The starting design is an 87-residue helical minibinder, modelled against a PemK/MazF family toxin from a type II toxin-antitoxin system of the Bacteroidota/Chlorobiota group.

Target: MRIGEIILIPFPFSELNKTKVRPAVVITETKDKYKDLVVSAISSVVPKNLSEREFVIESGNMNNLRVNSIVKTDRIVTVKRNEMIAELGKLTGKELQTFKSILTEMIR

Starting design: DEMIEEIERILNILAKKNSKDLQKSVKELKKAFERAKKKGGKEMLKELIPVLEKLIKTNPSEEAVKELKRLLRLFRIYLEEEEEEEQ

Folding the sequences together gives this model.
Amino acid sequence: MRIGEIILIPFPFSELNKTKVRPAVVITETKDKYKDLVVSAISSVVPKNLSEREFVIESGNMNNLRVNSIVKTDRIVTVKRNEMIAELGKLTGKELQTFKSILTEMIR
Amino acid sequence: DEMIEEIERILNILAKKNSKDLQKSVKELKKAFERAKKKGGKEMLKELIPVLEKLIKTNPSEEAVKELKRLLRLFRIYLEEEEEEEQ
Repeated sequence: MRIGEIILIPFPFSELNKTKVRPAVVITETKDKYKDLVVSAISSVVPKNLSEREFVIESGNMNNLRVNSIVKTDRIVTVKRNEMIAELGKLTGKELQTFKSILTEMIR
Repeated sequence: DEMIEEIERILNILAKKNSKDLQKSVKELKKAFERAKKKGGKEMLKELIPVLEKLIKTNPSEEAVKELKRLLRLFRIYLEEEEEEEQ
């Protein structure tokens, strides 16, 4: 998996004791034998005011999202590789540049 | 229906993959999906899961089995959600 790929995963960030299937953006893989997926959450709820660590992605053929969504770049989880449900697509070039920029600024 | 739309999108993605064995399996599954989606909800899923399990057992290729197992996981998650909503 490469940075900017969009996948469907069982994501545990819902309210207590429930796992729901959600899209996410791949950041990287773990460097161990498991090669688990480090991802940022995608939300279909687009707030009026985005944080500096959020950006909009437009639904379309490149990502197969149902609706325009936001990447919550700092909502990071590691998920087991064998729990990935589907590969939906990828960020556009401009979206990927934005994603990388936000990731870089977060760790400064 | 969000679930039906999501399944349809994923089947379309899989149908475009460069794997003859996966494309054949997805074609069979799409036929079952078109029949089953009229039932909706958990009844659709209960019809699709056995079809998908049968396709996996034919072992069409390592690549195809991998993708079909991912899809089976999705159907089982959705079935759990539908059964919870009935309570």

The binder lays its first and fourth helices against a surface of strands and loops. On helix 1, E6 rests on the target's L8, R9 on its R66, and I13 on its N64 and L88. On helix 4, L74 covers the target's V21 and I85, I77 also meets V21, and R70 lies against I85. Salt bridges join the binder's R70, R73 and E84 to the target's E87, E83 and K18, respectively. All structures and outcomes here are computed rather than measured, so real binding may differ.

Each round edits the best design so far, called the parent sequence, and is compared with it.

Round 1 is L14H, in helix 1. After this edit, the predicted affinity for the target is lower. L14 has no steady contact with the target, yet with histidine there the complex has no reliable arrangement. Lost contacts cannot explain this. The leucine may support the binder's own helical packing, which a polar ring would do less well.

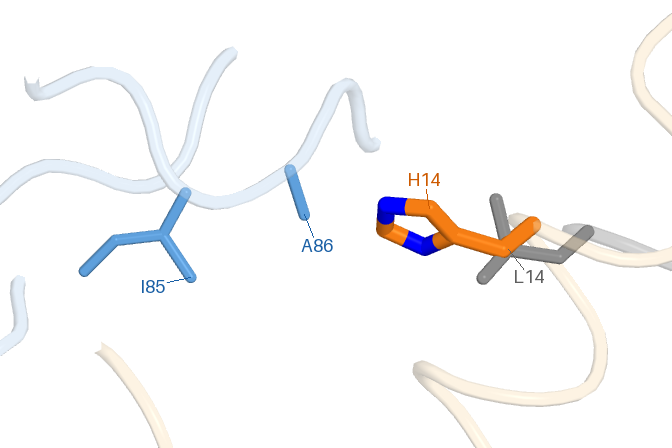
L14H near the target's I85 and A86, with the old side chain in gray, the new one in orange and target residues in blue. These views use one predicted model apiece and draw its polar contacts as dashes; the description keeps to bonds found in a majority of the models.

Round 2 combines I10T in helix 1 with R70H in helix 4. This variant is predicted to leave the binder far less able to bind the target. In the parent sequence, I10 grazes the target's L8, while R70 lies on I85 and pairs with E87. The variant cannot be placed on the target with confidence. Threonine makes position 10 more polar, and histidine is shorter than arginine and mostly uncharged, but their effects cannot be separated.

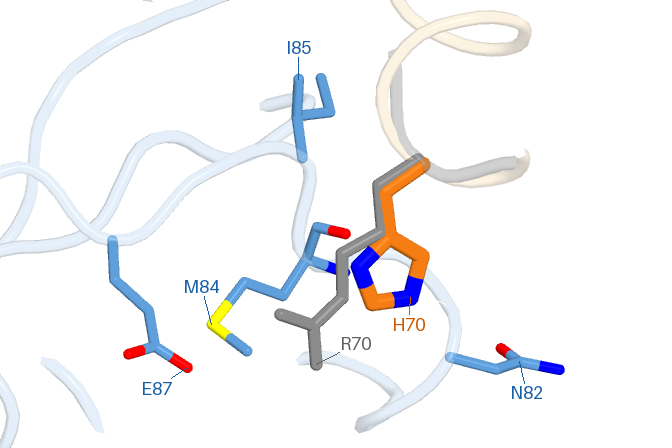
R70H, with the variant laid onto the earlier design's pose, beside the target's N82, M84, I85 and E87.

Round 3 is E81N, in helix 4. With it, the modelled association with the target seems to improve. E81 only brushes the target's T19 and K20, whereas N81 sits against K18 and hydrogen-bonds to the backbone of T19. The binder's I77 also reaches T19, and the salt bridge to the target's K18 passes from E84 to E85. A short, neutral amide can both donate and accept hydrogen bonds, which plausibly suits the backbone of this strand. E81N is carried forward.

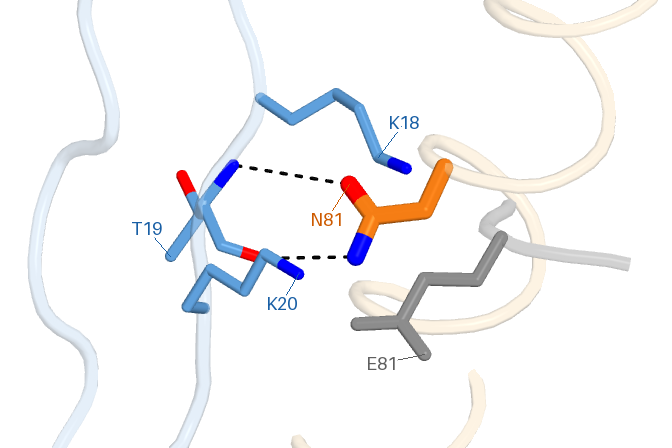
E81N beside the target's K18, T19 and K20.

Round 4 is E84A, further along helix 4. The binder with this edit is expected to bind the target more avidly than the parent sequence. E84, no longer paired with the target's K18, only skims N17, and A84 skims N17 and K18. So small a difference does not account for the gain. Alanine may help by favoring the helix and removing an unpartnered charge from a very acidic stretch. E84A is kept.

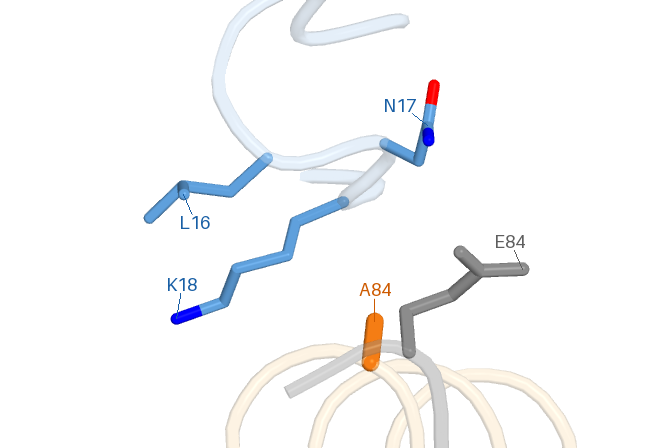
E84A with the target's L16, N17 and K18.

Round 5 makes E6Q and R9T, both in helix 1. After these edits, the computed affinity is higher. E6, by now only lightly touching the target's L8, becomes a glutamine that packs against it. R9 had been resting on the target's R66 and hydrogen-bonding to the backbone of N64, while T9 just grazes N64. The binder's I10 gains contact with A86, and its R70 loses the salt bridge to E87.

A neutral side chain may sit more comfortably on leucine, and removing R9 takes a positive charge away from the target's arginine. Neither edit can be credited alone, and both enter the parent sequence.

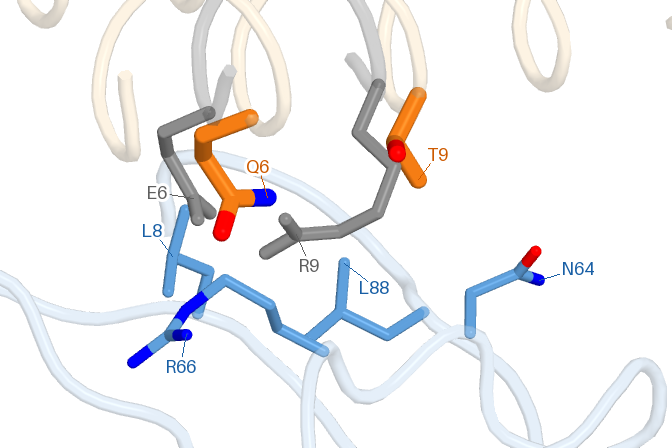
R9T and E6Q with the target's L8, N64, R66 and L88.

Round 6 is E85L, near the end of helix 4. The variant is predicted to leave the binder about as able to bind the target. E85 both leans on the target's K18 and forms a salt bridge with it. Leucine keeps only the packing, and the binder's R73 picks up contact with the target's I85. Contact along the lysine's hydrocarbon stem may be enough at this edge. The parent sequence keeps E85.

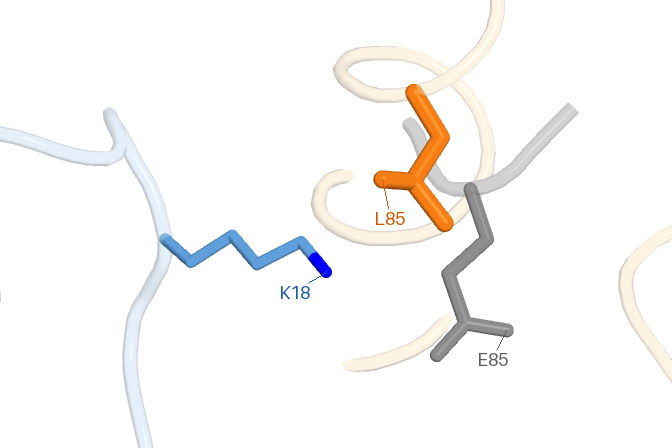
E85L beside the target's K18.

Round 7 is E2M, at the start of helix 1. With it, the predicted association seems to hold. E2 lies against the target's R66 and pairs with its charge, while M2 stays against R66 without the pairing. Elsewhere, the binder's R70 recovers its salt bridge to the target's E87. The exchange may balance out, or these bridges may simply be worth little. The edit is not kept.

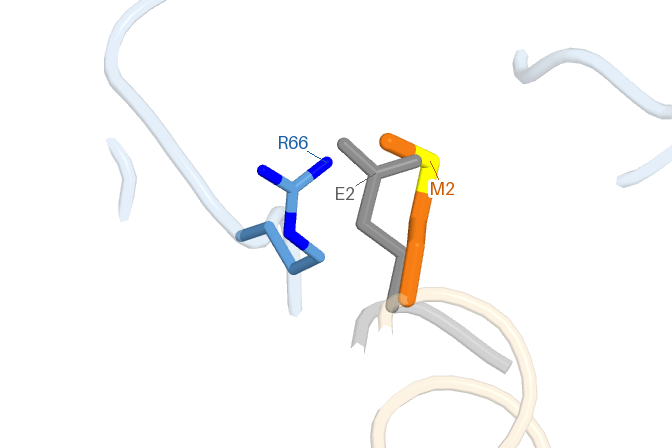
E2M beside the target's R66.

Round 8 is I77W, in helix 4. By prediction, this binder should bind the target far less avidly than the parent sequence. I77 packs against the target's T19 and V21, but tryptophan finds no steady contact. The binder's N81 also loses both its hold on K18 and its hydrogen bond to T19. Q6 leaves the target's L8 for V21, where it packs and bonds to the backbone. The likely reading is that the large ring does not fit the space isoleucine fills and displaces the helix. I77 stays.

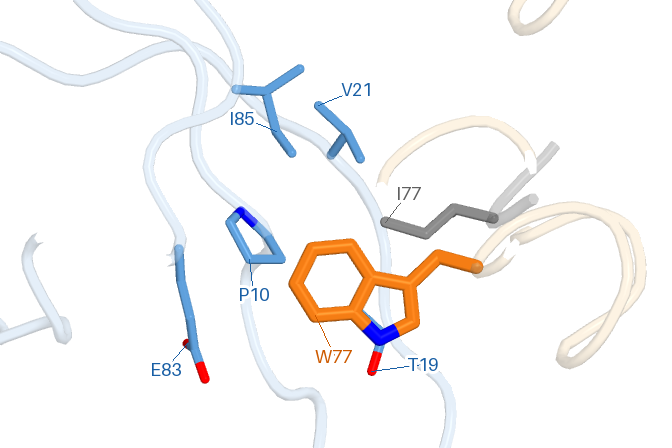
I77W among the target's P10, T19, V21, E83 and I85.

Round 9 is K17H, in the loop after helix 1. After this edit, the predicted affinity is about the same. Neither lysine nor histidine makes a lasting contact with the target, so the side chain probably matters little to the interface. The parent sequence is unchanged.

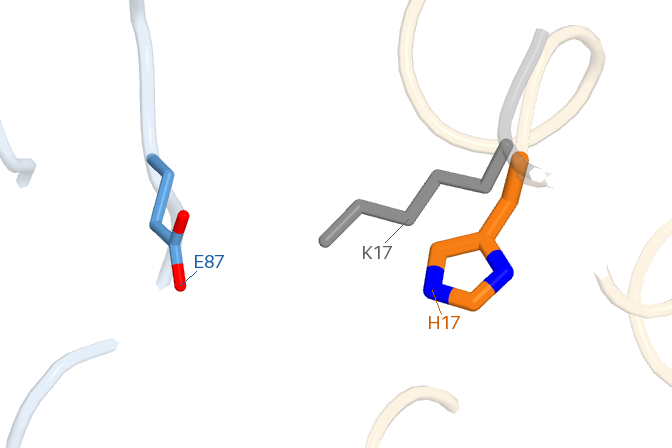
K17H near the target's E87.

Round 10 is R70T, in helix 4. This variant is computed to leave the binder less able to bind the target. R70 lies across the target's M84 and I85, and threonine reaches only I85. The binder's I10 loses its contact with A86, although E2 gains a salt bridge with the target's R22. Threonine may lose nonpolar coverage with nothing nearby to make up for it, and its branched side chain is a poor helix former. The edit is dropped.

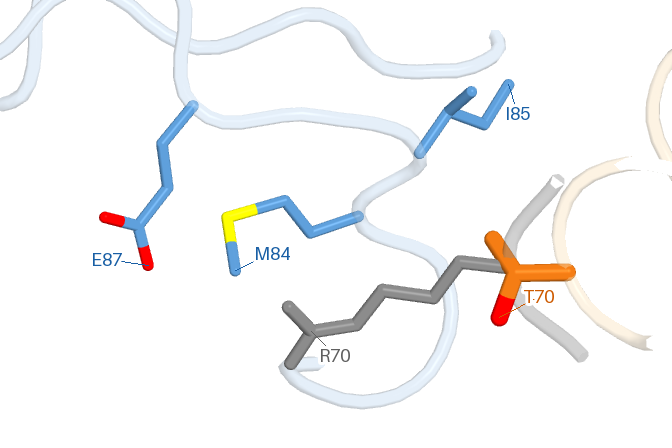
R70T with the target's M84, I85 and E87.

Round 11 pairs R70E with N81D, both in helix 4. With these edits, the modelled association seems to deteriorate sharply. The parent's R70 covers the target's M84 and I85, and its N81 holds K18 and the T19 backbone, but the variant has no dependable placement. Glutamate at 70 would bring negative charge near the target's E87, and aspartate at 81 cannot donate a hydrogen bond as asparagine can. Either or both could be responsible, and neither is kept.

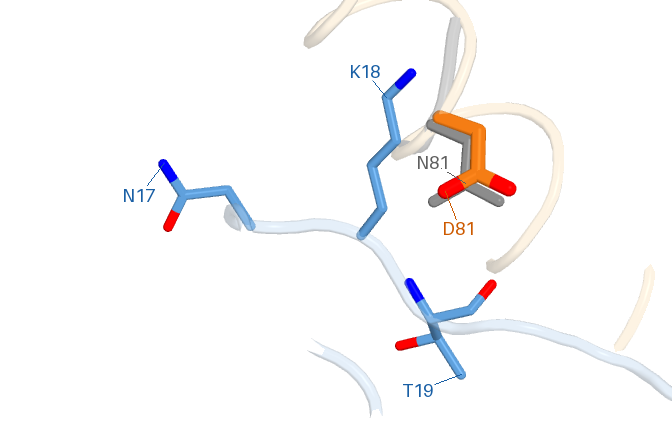
N81D, with the variant laid onto the earlier design's pose, beside the target's N17, K18 and T19.

Round 12 combines E5D in helix 1 with T58I in helix 3. The binder with these edits is expected to bind far less avidly than the parent sequence. E5 rests on the target's R66, T58 has no steady target contact, and the variant settles into no convincing complex. The contacts do not explain so large a loss. A disturbance of the binder's own structure is possible, but this round cannot assign it to either edit. Both are dropped.

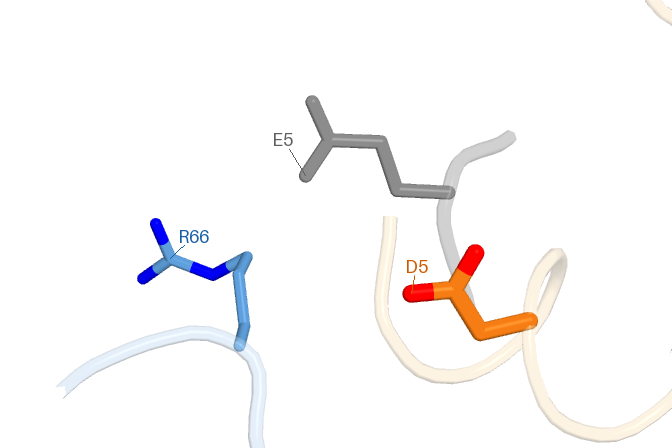
E5D, with the variant laid onto the earlier design's pose, beside the target's R66.

Round 13 is I13V, in helix 1. After this edit, the computed affinity is essentially the same. I13 touches the target's N64 and L88, while the shorter valine keeps only N64. The binder's E2 gains a salt bridge to R22, and Q6 packs on V21 and bonds to its backbone. Either these gains offset the loss, or the L88 contact contributes little. I13 is retained.

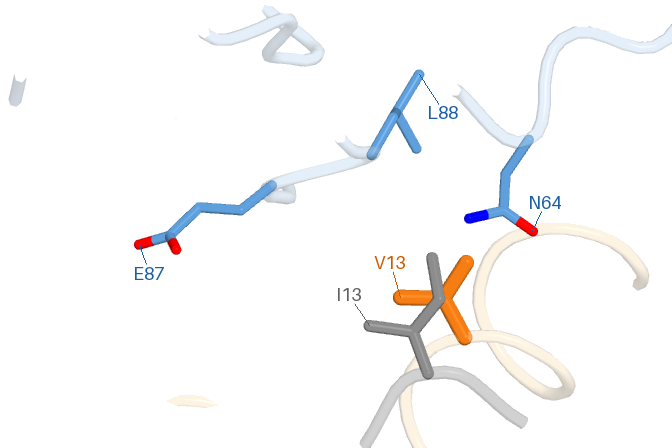
I13V with the target's N64, E87 and L88.

Round 14 makes R70G and R73L, about a turn apart on helix 4. The variant is predicted to leave the binder better able to bind the target. R70 packs on the target's M84 and I85, which glycine scarcely touches. R73 lies against E83 and hydrogen-bonds to the backbone of N82 and E83. Leucine gives up those bonds but packs on both E83 and I85.

One reading is that L73 takes over the covering of the target's hydrophobic I85, with glycine leaving it room. That would fit the loss in round 10, where position 70 shrinks without a leucine beside it. Neither edit is tested alone, so the gain belongs to the pair, and both are carried forward.

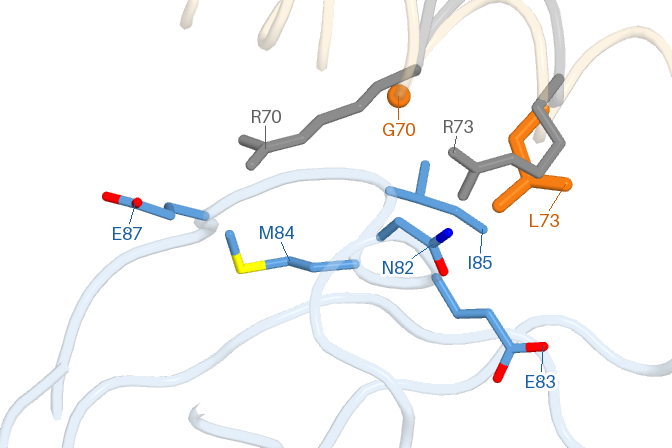
R73L and R70G with the target's N82, E83, M84, I85 and E87.

Round 15 is E5K, in helix 1. With it, the predicted association seems to hold. In the current parent sequence, E5 forms a salt bridge with the target's R66. Lysine loses the bridge but still lies against R66. Tolerance of a reversed charge suggests that this pairing adds little, perhaps because it is exposed to water. The edit is not kept.

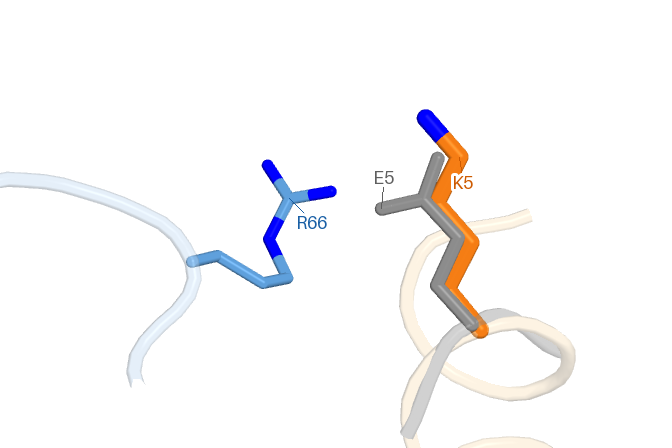
E5K beside the target's R66.

Round 16 combines S19D, in the loop after helix 1, with E34I in helix 2. In the model, this binder should bind about as avidly as the parent sequence. Neither position has a steady target contact before or after, which fits the unchanged outcome. Neither edit is carried forward.

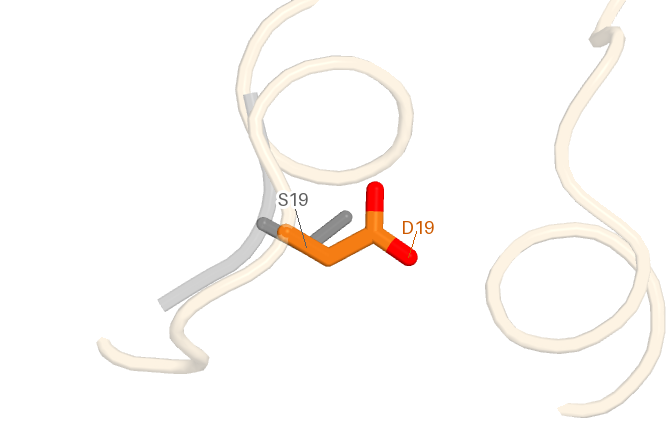
S19D, with no target residue close enough to be drawn.

Round 17 is E5D on its own. After this edit, the predicted affinity is about the same. The shorter aspartate loses E5's salt bridge to the target's R66 and makes no other steady contact, again suggesting that the bridge is dispensable. This points toward T58I, or the combination, as the cause of the loss in round 12, although the parent sequence has changed since then. E5 stays.

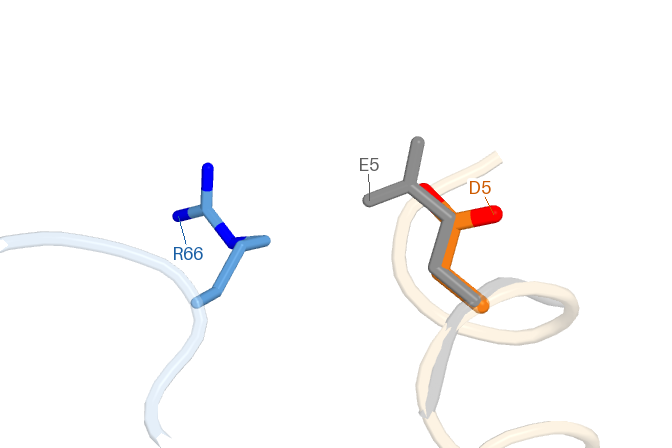
E5D near the target's R66.

Round 18 is E28K, in helix 2. The variant is expected to leave the binder just about as able to bind the target. Position 28 makes no steady target contact with either charge. A salt bridge appears between the binder's K17 and the target's E87, with no evident benefit. The parent sequence stands.

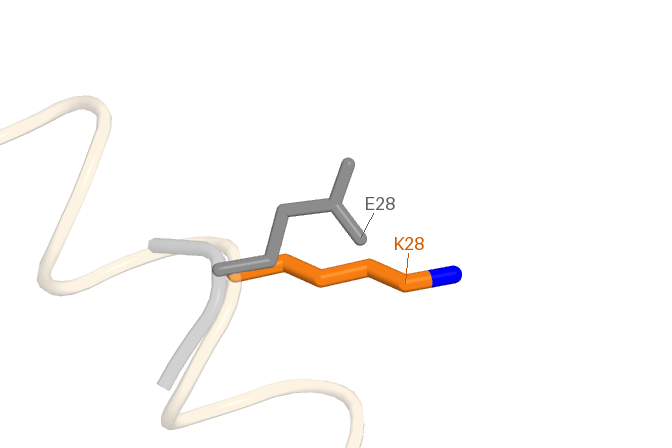
E28K, with no target residue near enough to be shown.

Round 19 combines I10V and I13V in helix 1. With these edits, the modelled association seems to hold. V10 keeps the isoleucine's contact with the target's A86, and V13 keeps N64 but lets go of L88. The binder's K16 adds a hydrogen bond to N64. Both sites appear to accept a slightly smaller nonpolar side chain. The edits are not kept.

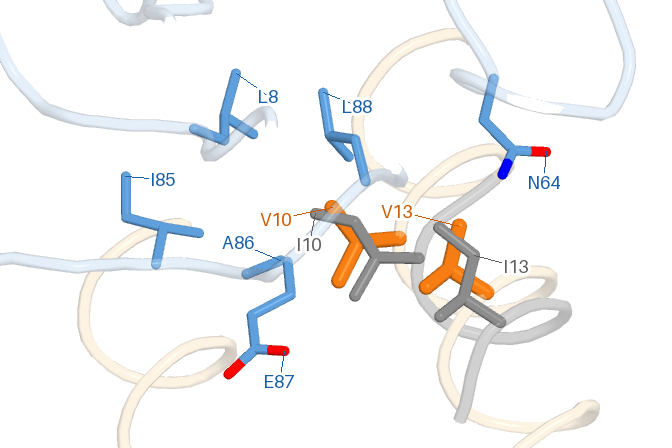
I13V and I10V with the target's L8, N64, I85, A86, E87 and L88.

The best design is the one from round 14, carrying E6Q, R9T, R70G, R73L, E81N and E84A. It is predicted to bind far better than the starting design, and its interface is modelled with confidence.

Final design: DEMIEQIETILNILAKKNSKDLQKSVKELKKAFERAKKKGGKEMLKELIPVLEKLIKTNPSEEAVKELKGLLLLFRIYLENEEAEEQ

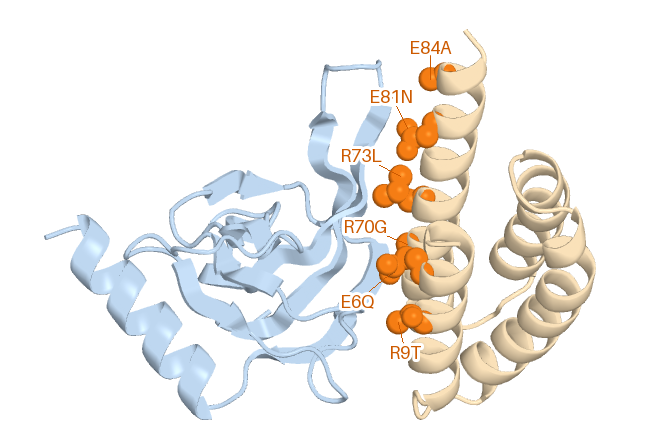
The whole final complex, with the target in pale blue, the binder in pale orange and the side chains that differ from the start as orange spheres.

For this target, the predictions favor a compact nonpolar face on helix 4, with the binder's L73, L74 and I77 covering the target's I85, V21, P10 and T19. Position 77 suits an aliphatic side chain the size of isoleucine, and glycine at 70 is supported only alongside L73. Further along, they favor asparagine at 81, bonded to the target's T19 backbone, and alanine at 84. On helix 1, they favor neutral Q6 against the target's L8, together with T9, and isoleucine or valine at 10 and 13 against the target's A86 and N64.

The salt bridges from the binder's positions 2, 5 and 85 to the target's R66 and K18 each appear replaceable. The binder's K66 remains close to the like charge of the target's R81, and changing it is untested. The predictions argue against a bulky ring at 77, histidine at 14 and threonine at 70 on its own. They also disfavor the pairs I10T with R70H, R70E with N81D, and E5D with T58I.